# Reading a Helical Minibinder Against a Bacterial Nuclease, One Substitution at a Time

The target is a DNA/RNA non-specific endonuclease from bacteria, possibly a single domain of it. The binder is a 63-residue minibinder. Every structure and every binding outcome below is a model's prediction, not a laboratory result.

Target sequence: MVKEADGSIAYKTNGYQYKSDKFGRIIESGGTLRLEQGIRNPNAQLSAGGVDRLITDHGSHLIGTRFGGSGNLDNLVAGDSNLNLSAYKKLENILAQALKDGKSVTVNIQPKYEGTSLRPSKLDIKYSIDNEKFSDVLLNKSGSK

Starting design: QRESYEDEELFYELNLQRLRYMIERAERAGNRRSAAKYQRYLQQFEREREEFRRRAAREARRR

The two are predicted to dock like this:
């Protein structure tokens, strides 16, 4: 384990790269995607976000299990259920189809937090399909509307 | 998947760091039920880490 001067830690799991801040919150995740069915961990999913988790949140995978993402807290954030089932799932479907088409896909997902919360307020997302680069910002607002 | 000693140690370190902060947040929020739950997870992770380290030390001696 390598700790940076600002207290952040860089780590790898399941072939993907991550950074956690000094509070253990995931602030960066990414790598070259592959199609591989990972394993979910329901207990870890229920714990994502700790006491800052909202009742309507999911334990959202930053790198989806369909890409071999870990089912543990090292790859989970508290994510709004509507975001998880709509915009994020749509992005994952686009990336998975690109992989099925034989294209190279990379992602970098940066959860952003306000104050000391364990729940990200938004996800800053960058991805590439072959040599084309894209970016998006997904707001992690409550699904109550 | 964890395939090396370094990967397994990293798994334990990250989970312990995260659980300690989750406990701190729960205690500051006055959520004693959550704090107790996360403390039990922390203790289980610490036991598993010690067992992993003992296994690794035994394997190193056999080499």
């Amino acid at each position: 384990m390598v700790k940076e001067a600002d207290g952040s830690i860089a780590y790898k799991t399941n072939g993907y790269q991550y950074k956690s801040d000094k509070f253990g919150r995931i602030i960066e995740s990414g790598g070259t995607l592959r199609l591989e069915q990972g394993i979910r961990n329901p207990n870890a999913q229920l714990s994502a976000g700790g006491v800052d988790r909202l009742i309507t949140d999911h334990g959202s995978h930053l790198i989806g299990t369909r890409f071999g993402g870990s089912g543990n807290l090292d790859n989970l954030v508290a994510g709004d259920s509507n975001l998880n089932l709509s915009a994020y799932k749509k992005l994952e479907n686009i990336l998975a189809q690109a992989l099925k088409d034989g294209k190279s896909v990379t992602v970098n997902i940066q959860p952003k937090y306000e104050g000391t919360s364990l729940r990200p307020s938004k996800l800053d997302i960058k991805y590439s399909i072959d040599n084309e680069k894209f970016s998006d910002v997904l707001l992690n607002k409550s699904g109550s509307k | 998947q964890r395939e090396s000693y370094e990967d397994e140690e990293l798994f334990y370190e990250l989970n312990l760091q995260r659980l300690r902060y989750m406990i701190e947040r729960a205690e500051r929020a006055g959520n004693r039920r959550s704090a107790a739950k996360y403390q039990r997870y922390l203790q289980q992770f610490e036991r598993e880490r010690e067992e992993f380290r003992r296994r690794a030390a035994r394997e190193a001696r056999r080499r």

The starting design meets the target mainly through its first helix. Near the start of that helix, binder Leu10 rests on target Met1 and binder Leu14 on target Tyr11. Further along, Arg18 hydrogen-bonds to the backbone of target Gly24 and Leu73, while Tyr21 sits against Phe23 and Leu118. Met22 lies on Ser47, and Arg25 forms a salt bridge with Asp52 and hydrogen bonds at Thr116. Past the helix, Asn31 in the loop touches Val51, and Tyr38 on the second helix covers Gly50. This design is the first baseline.

## 1. Arginine 18 to tyrosine, with alanine 26 to valine

Problem: Can an aromatic ring replace a charged side chain in the middle of helix 1? In the baseline, Arg18 hydrogen-bonds to the backbone of target Gly24 and Leu73 and lies against Leu73. Ala26, two turns on, only grazes Val51. This candidate changes both.

Solution: The pair is predicted to be harmful, and the baseline stays. The model doesn't settle on a trustworthy placement, so no new contacts can be read. Tyrosine lacks arginine's positive charge, which may matter here, but the two substitutions can't be separated.

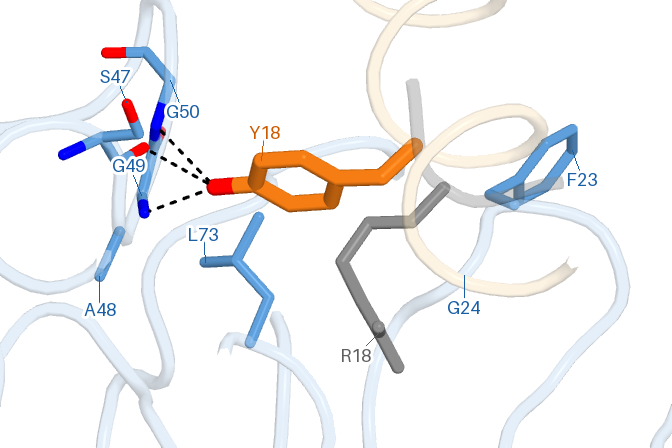
Binder arginine 18 to tyrosine, near target Gly24 and Leu73, with the old side chain in gray, the new one in orange and target residues in blue. In every panel, a dashed line is a polar contact in that particular model; the text follows the consensus of the predictions, so the two can differ.

## 2. Phenylalanine 11 to tyrosine

Problem: What does one added hydroxyl do at the edge of the interface? Phe11, early in helix 1, has only a marginal contact with target Asn72.

Solution: Predicted affinity is higher, and this candidate becomes the new baseline. Tyr11 now rests against target Met1. A likely reason is that tyrosine keeps the aromatic ring while its polar hydroxyl suits a partly exposed position better.

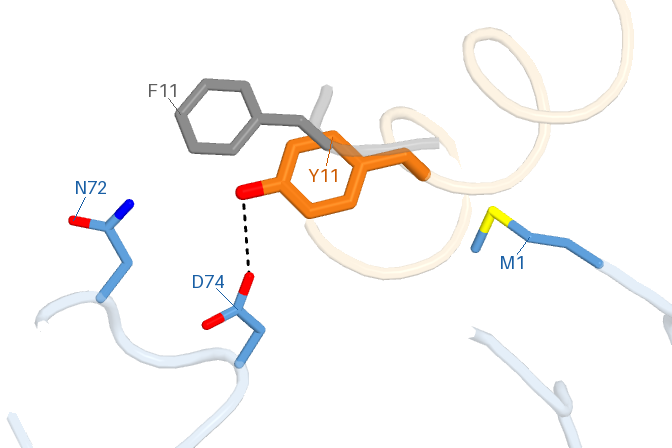
Binder phenylalanine 11 to tyrosine, with target Met1, Asn72 and Asp74.

## 3. Arginine 18 to asparagine

Problem: Would a shorter, uncharged polar side chain be enough at position 18? In the new baseline, Arg18 hydrogen-bonds to the backbone of target Gly24 and lies against Gly24 and Leu73.

Solution: The modelled interaction gets weaker, so the baseline is unchanged. No reliable placement emerges for Asn18. Asparagine can still hydrogen-bond, but it is shorter than arginine and carries no charge, and either loss could contribute.

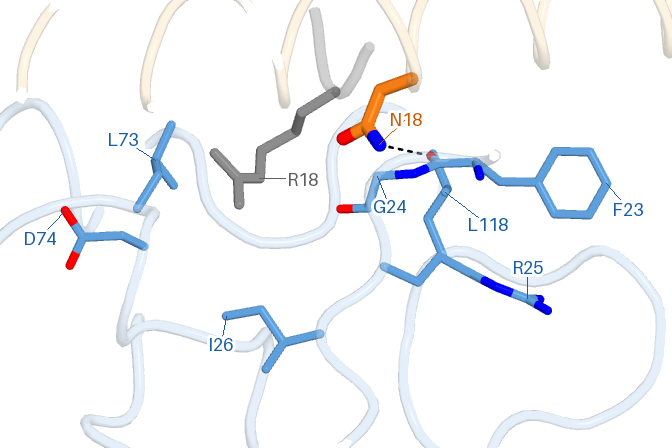
Binder arginine 18 to asparagine, with target Gly24 and Leu73 among the residues drawn.

## 4. Methionine 22 to serine, with arginine 25 to histidine

Problem: How much do two neighbouring contact residues tolerate being cut down? Met22 covers target Ser47 and Leu118. Arg25, one turn later, has the salt bridge with Asp52, hydrogen bonds to Thr116, and contact with Thr116 and Leu118. Here both become smaller.

Solution: This double substitution is expected to hurt, and the baseline holds. The model offers no dependable pose for either new residue. Histidine is shorter than arginine and often uncharged, so a weakened pairing with Asp52 is a plausible cause, though the loss of methionine's greasy bulk could be involved too.

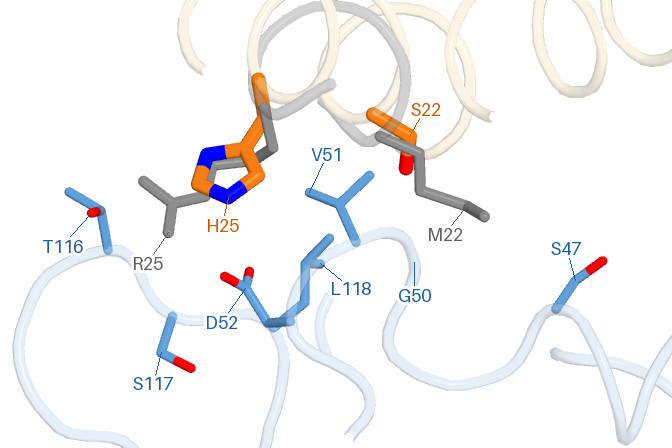
Binder methionine 22 to serine and arginine 25 to histidine, laid onto the earlier design's pose, with target Ser47, Asp52, Thr116 and Leu118.

## 5. Tyrosine 21 to histidine

Problem: Is any ring good enough at position 21? Tyr21 sits in helix 1 against target Phe23, Thr116 and Leu118, and its side chain hydrogen-bonds to the backbone of Thr116.

Solution: Predicted affinity is lower, and the baseline remains in place. His21 has no placement the model trusts. Histidine's ring is smaller and more polar than tyrosine's, which probably suits the neighbouring Phe23 and Leu118 less well.

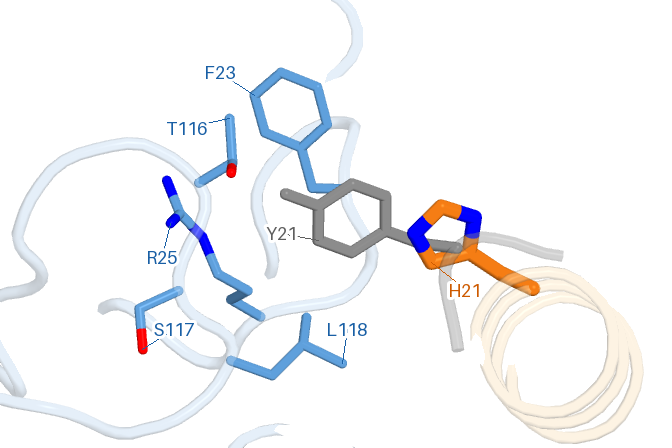
Binder tyrosine 21 to histidine, with target Phe23, Thr116 and Leu118.

## 6. Alanine 29 to arginine

Problem: Can an idle position near the end of helix 1 be put to work? Ala29 makes no lasting contact with the target, although acidic Asp52 is nearby.

Solution: The substitution is predicted to be harmless, neither helping nor hurting noticeably, so it isn't carried forward. Arg29 does reach the target: it forms a salt bridge with Asp52, hydrogen-bonds to the backbone of Val51 and lies against that residue. The opposite charges explain the pairing, but the new contacts don't explain why the overall prediction barely moves.

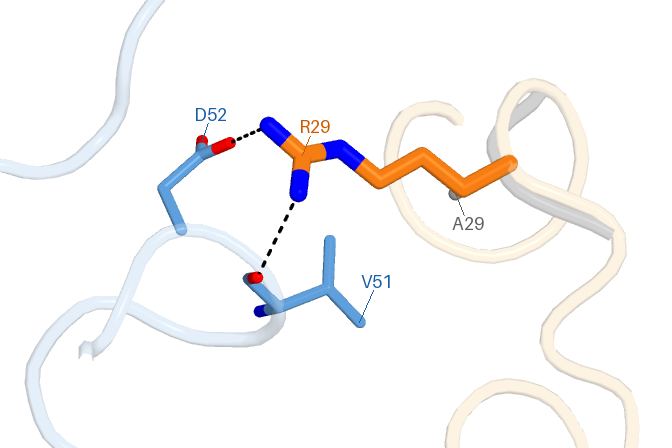
Binder alanine 29 to arginine, with target Val51 and Asp52.

## 7. Leucine 10 to phenylalanine

Problem: Does a larger hydrophobic residue cover more of the target's first residues? Leu10, near the start of helix 1, rests on target Met1 and Val2.

Solution: The substitution is predicted to be strongly harmful, and the baseline stands. The model loses confidence in how Phe10 would sit. Both residues are hydrophobic, so size and shape are the likelier issue: the bulkier ring may not fit where leucine does.

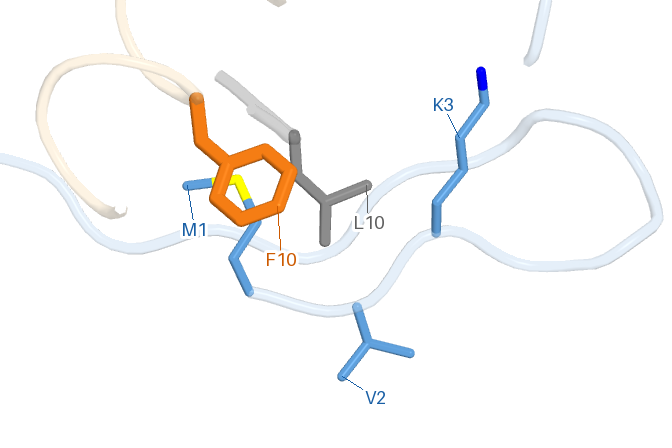
Binder leucine 10 to phenylalanine, with target Met1, Val2 and Lys3.

## 8. Methionine 22 to threonine

Problem: What if position 22 is trimmed on its own? Met22 touches target Ser47 and Leu118 in the baseline, and threonine is both shorter and more polar.

Solution: Little changes in the prediction, and the baseline is kept. Thr22 moves its contact to Val51, while the surroundings rearrange: Leu10 gains target Tyr11 but gives up Val2, and Arg18 no longer lies against Leu73. These gains and losses may roughly cancel.

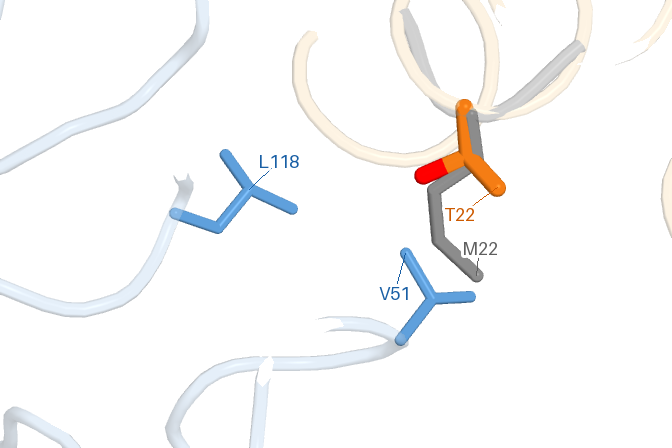
Binder methionine 22 to threonine, with the old binder laid onto the new pose and target Val51 and Leu118 drawn.

## 9. Arginine 18 to asparagine, with methionine 22 to tyrosine

Problem: Could a large aromatic residue at 22 make up for a shorter one at 18? Arg18 holds the backbone of target Gly24 and touches Leu73, and Met22 lies on Ser47 and Leu118.

Solution: The modelled interaction gets much weaker, and the baseline doesn't move. Neither new side chain is placed with confidence. Asparagine 18 alone is also predicted to hurt, but less severely, so tyrosine 22 offers no visible rescue, perhaps because of its bulk.

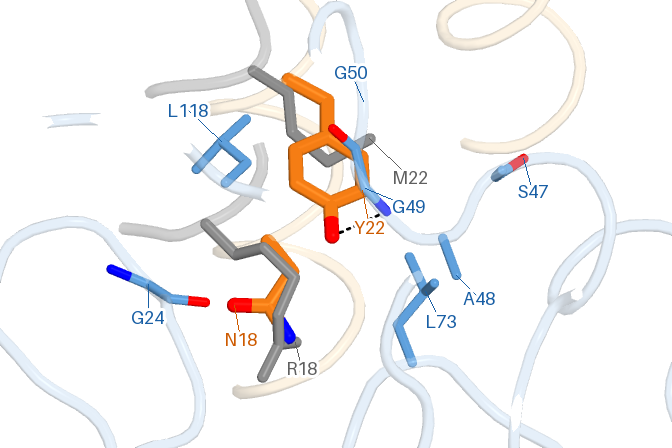
Binder arginine 18 to asparagine and methionine 22 to tyrosine, with target Gly24, Ser47, Leu73 and Leu118.

## 10. Leucine 14 to alanine, with alanine 29 to arginine

Problem: What happens when helix 1 slims down at one position and gains a charge at another? Leu14 rests on target Tyr11, while Ala29 has no steady contact.

Solution: The pair is predicted to be very helpful, with a large gain, and it becomes the new baseline. Ala14 touches both Ile9 and Tyr11 of the target, and Arg29 again pairs with Asp52 and the backbone of Val51. At the binder's front end, Glu3 now reaches Lys12, Thr13 and the backbone of Asn14. Since arginine 29 alone changes little, the gain seems to depend on alanine 14, whose small size may allow a closer fit. Alanine 14 has not been tested by itself, however.

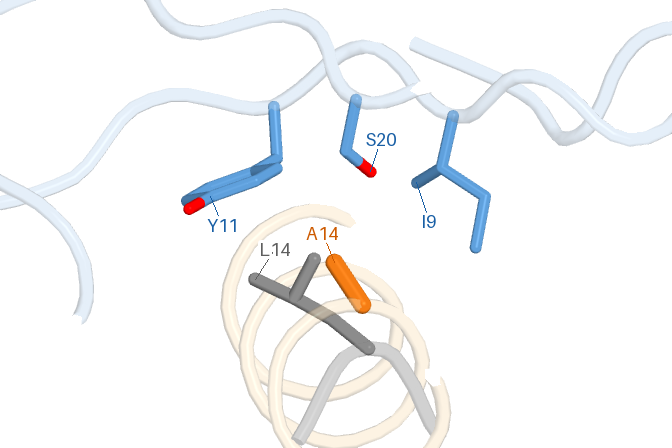
Binder leucine 14 to alanine, with target Ile9, Tyr11 and Ser20.

## 11. Methionine 22 to tyrosine, with tyrosine 38 to phenylalanine

Problem: Can the aromatic hydroxyl effectively move from one helix to the other? Met22 now covers target Ser47, Leu73 and Leu118, and Tyr38 on helix 2 covers Gly50.

Solution: Overall, the prediction is nearly flat, and the baseline is retained. Tyr22 hydrogen-bonds to the backbone of target Gly49 and touches Gly49, Gly50 and Leu118, while Phe38 covers Ser47 and Gly50. Against that, Glu3 loses its hydrogen bond at Asn14 and Arg25 loses one at Thr116, which may offset the new contacts.

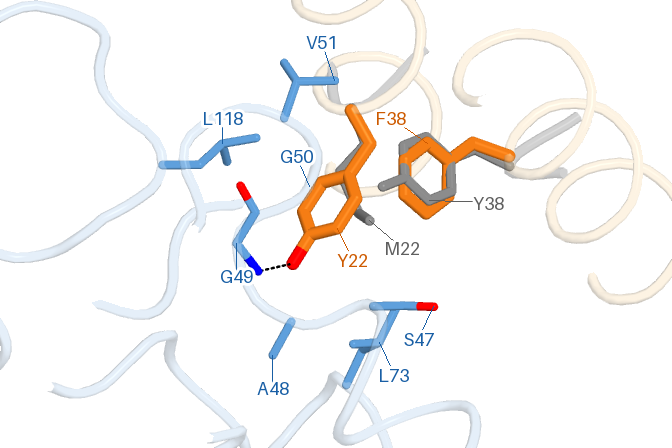
Binder methionine 22 to tyrosine and tyrosine 38 to phenylalanine, with target Ser47, Gly49, Gly50 and Leu118.

## 12. Glutamate 3 to aspartate, with tyrosine 21 to histidine

Problem: Does losing one carbon matter if the charge is kept? Glu3, in the loop before helix 1, touches target Lys12 and Thr13 and hydrogen-bonds to the backbone of Asn14 and Gly15. Tyr21, changed alongside it, holds Phe23, Arg25, Thr116 and Leu118.

Solution: The pair is expected to hurt, so the baseline carries on. Asp3 loses all steady contact, plausibly because it is shorter. His21 keeps the contacts listed for tyrosine, so those contacts don't show what it costs, and the two effects can't be divided.

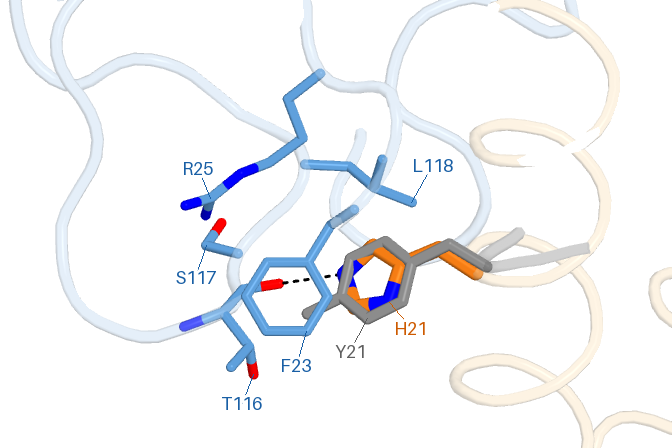
Binder tyrosine 21 to histidine, with target Phe23, Arg25, Thr116 and Leu118.

## 13. Asparagine 31 to threonine

Problem: How particular is the loop between the helices? Asn31 rests against target Val51.

Solution: This one is predicted to be harmless, and the baseline is left as it is. Thr31 only brushes Val51, and Glu3 loses its hydrogen bond at Asn14. The contact at 31 probably contributes little, as both residues are small and polar.

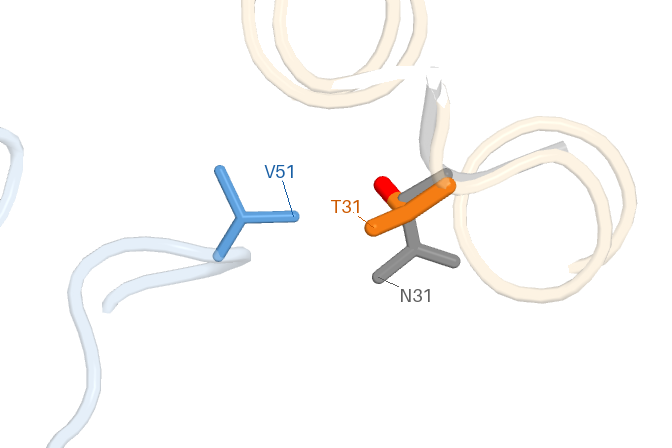
Binder asparagine 31 to threonine, with target Val51.

## 14. Arginine 18 to asparagine, on the newer baseline

Problem: Does position 18 behave differently now that the surrounding interface has changed? Arg18 still hydrogen-bonds to the backbone of target Gly24 and lies against it.

Solution: Predicted affinity is lower, and the baseline is unchanged. Yet Asn18 keeps both contacts with Gly24. Nearby, Tyr11 of the binder trades Thr13 for Asn72, and Met22 drops Leu73. The contacts give no clear explanation; the missing positive charge remains a possible one.

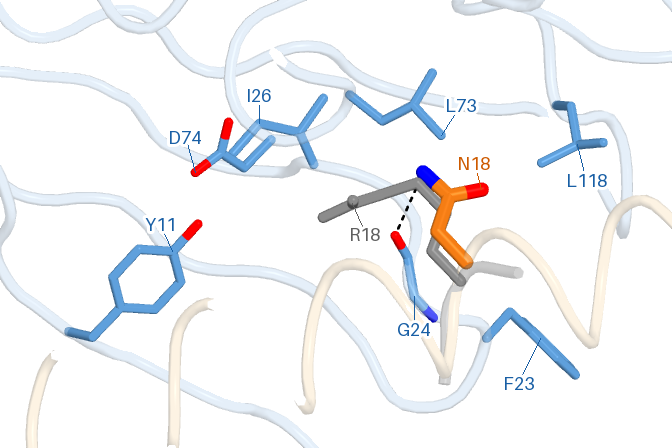
Binder arginine 18 to asparagine, with target Gly24, Leu73 and Asp74 among the residues drawn.

## 15. Methionine 22 to tyrosine

Problem: How does tyrosine 22 fare when Tyr38 is left alone? Met22 covers target Ser47, Leu73 and Leu118.

Solution: By itself the substitution is predicted to be harmful, and the baseline stays put. Tyr22 again finds Gly49, Gly50 and Leu118, but contact with Ser47 and Leu73 is gone, and Tyr21 loses its hydrogen bond at Thr116. The larger, stiffer side chain may disturb its neighbours.

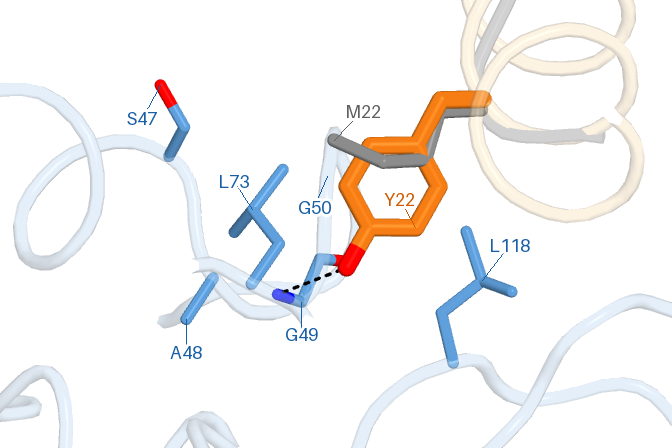
Binder methionine 22 to tyrosine, with target Ser47, Gly49, Leu73 and Leu118.

## 16. Arginine 18 to asparagine, with lysine 37 to tyrosine

Problem: Can a new aromatic residue on helix 2 balance a shorter side chain on helix 1? Arg18 holds target Gly24, and Lys37 scarcely meets Ser47.

Solution: The modelled interaction gets weaker, and the baseline is kept. Tyr37 gains a hydrogen bond to Asn43, and Asn18 holds Gly24 while also touching Leu73. These added contacts don't account for the loss, which fits the other asparagine 18 results.

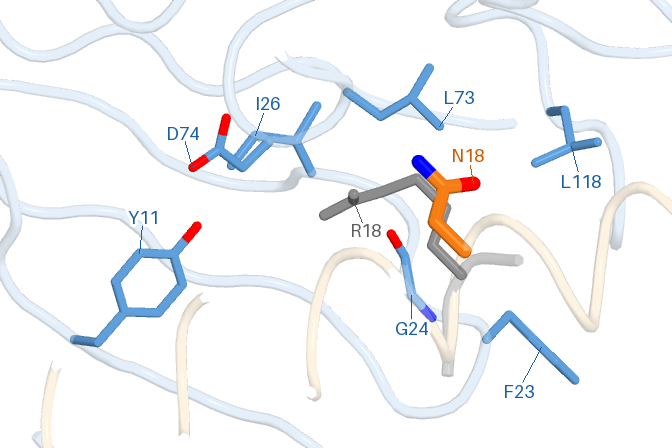
Binder arginine 18 to asparagine, with target Gly24, Leu73 and Asp74 among the residues drawn.

## The final design

The best design overall is candidate 10. It carries tyrosine 11, alanine 14 and arginine 29, and its predicted affinity is far higher than that of the starting design.

Final design: QRESYEDEELYYEANLQRLRYMIERAERRGNRRSAAKYQRYLQQFEREREEFRRRAAREARRR

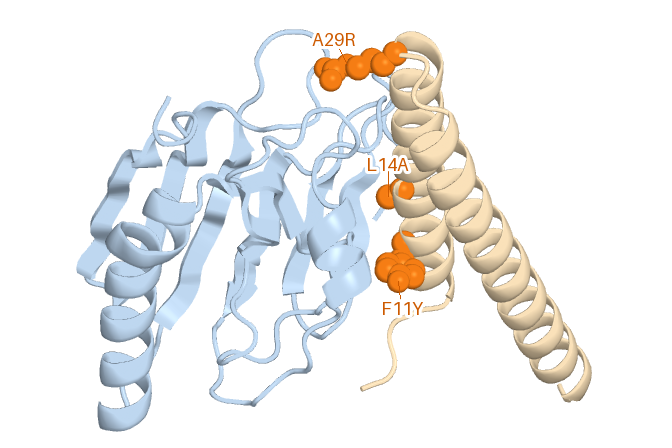
The whole final complex, with the target in pale blue, the binder in pale orange and the side chains that differ from the start as orange spheres.

## What this target wants from a binder

The predictions favor a first helix that does most of the work. At position 18 they favor arginine: every candidate without it fares worse, even when the contact with target Gly24 survives. At 21 they favor tyrosine, which sits among Phe23, Thr116 and Leu118; histidine is predicted to hurt alone and in a pair.

Near target Met1 and Val2, a medium-sized hydrophobic residue such as leucine 10 looks better than phenylalanine. Next to it, tyrosine 11 is favored over phenylalanine. Alanine 14 beside target Ile9 and Tyr11 looks promising, but its benefit is seen only together with arginine 29.

Acidic Asp52 invites positive charge. Arginine 25 and arginine 29 both pair with it, though arginine 29 adds little alone, and arginine 25 was replaced only alongside another change. Glutamate 3 appears useful for its reach, with the same caution.

Position 22 accepts methionine or threonine. Tyrosine there is best avoided unless its surroundings change too, since it comes out level only with phenylalanine 38. Loop position 31 seems forgiving. The broader lesson is that a new contact is not automatically a gain: the predictions favor side chains that fit without unsettling their neighbours.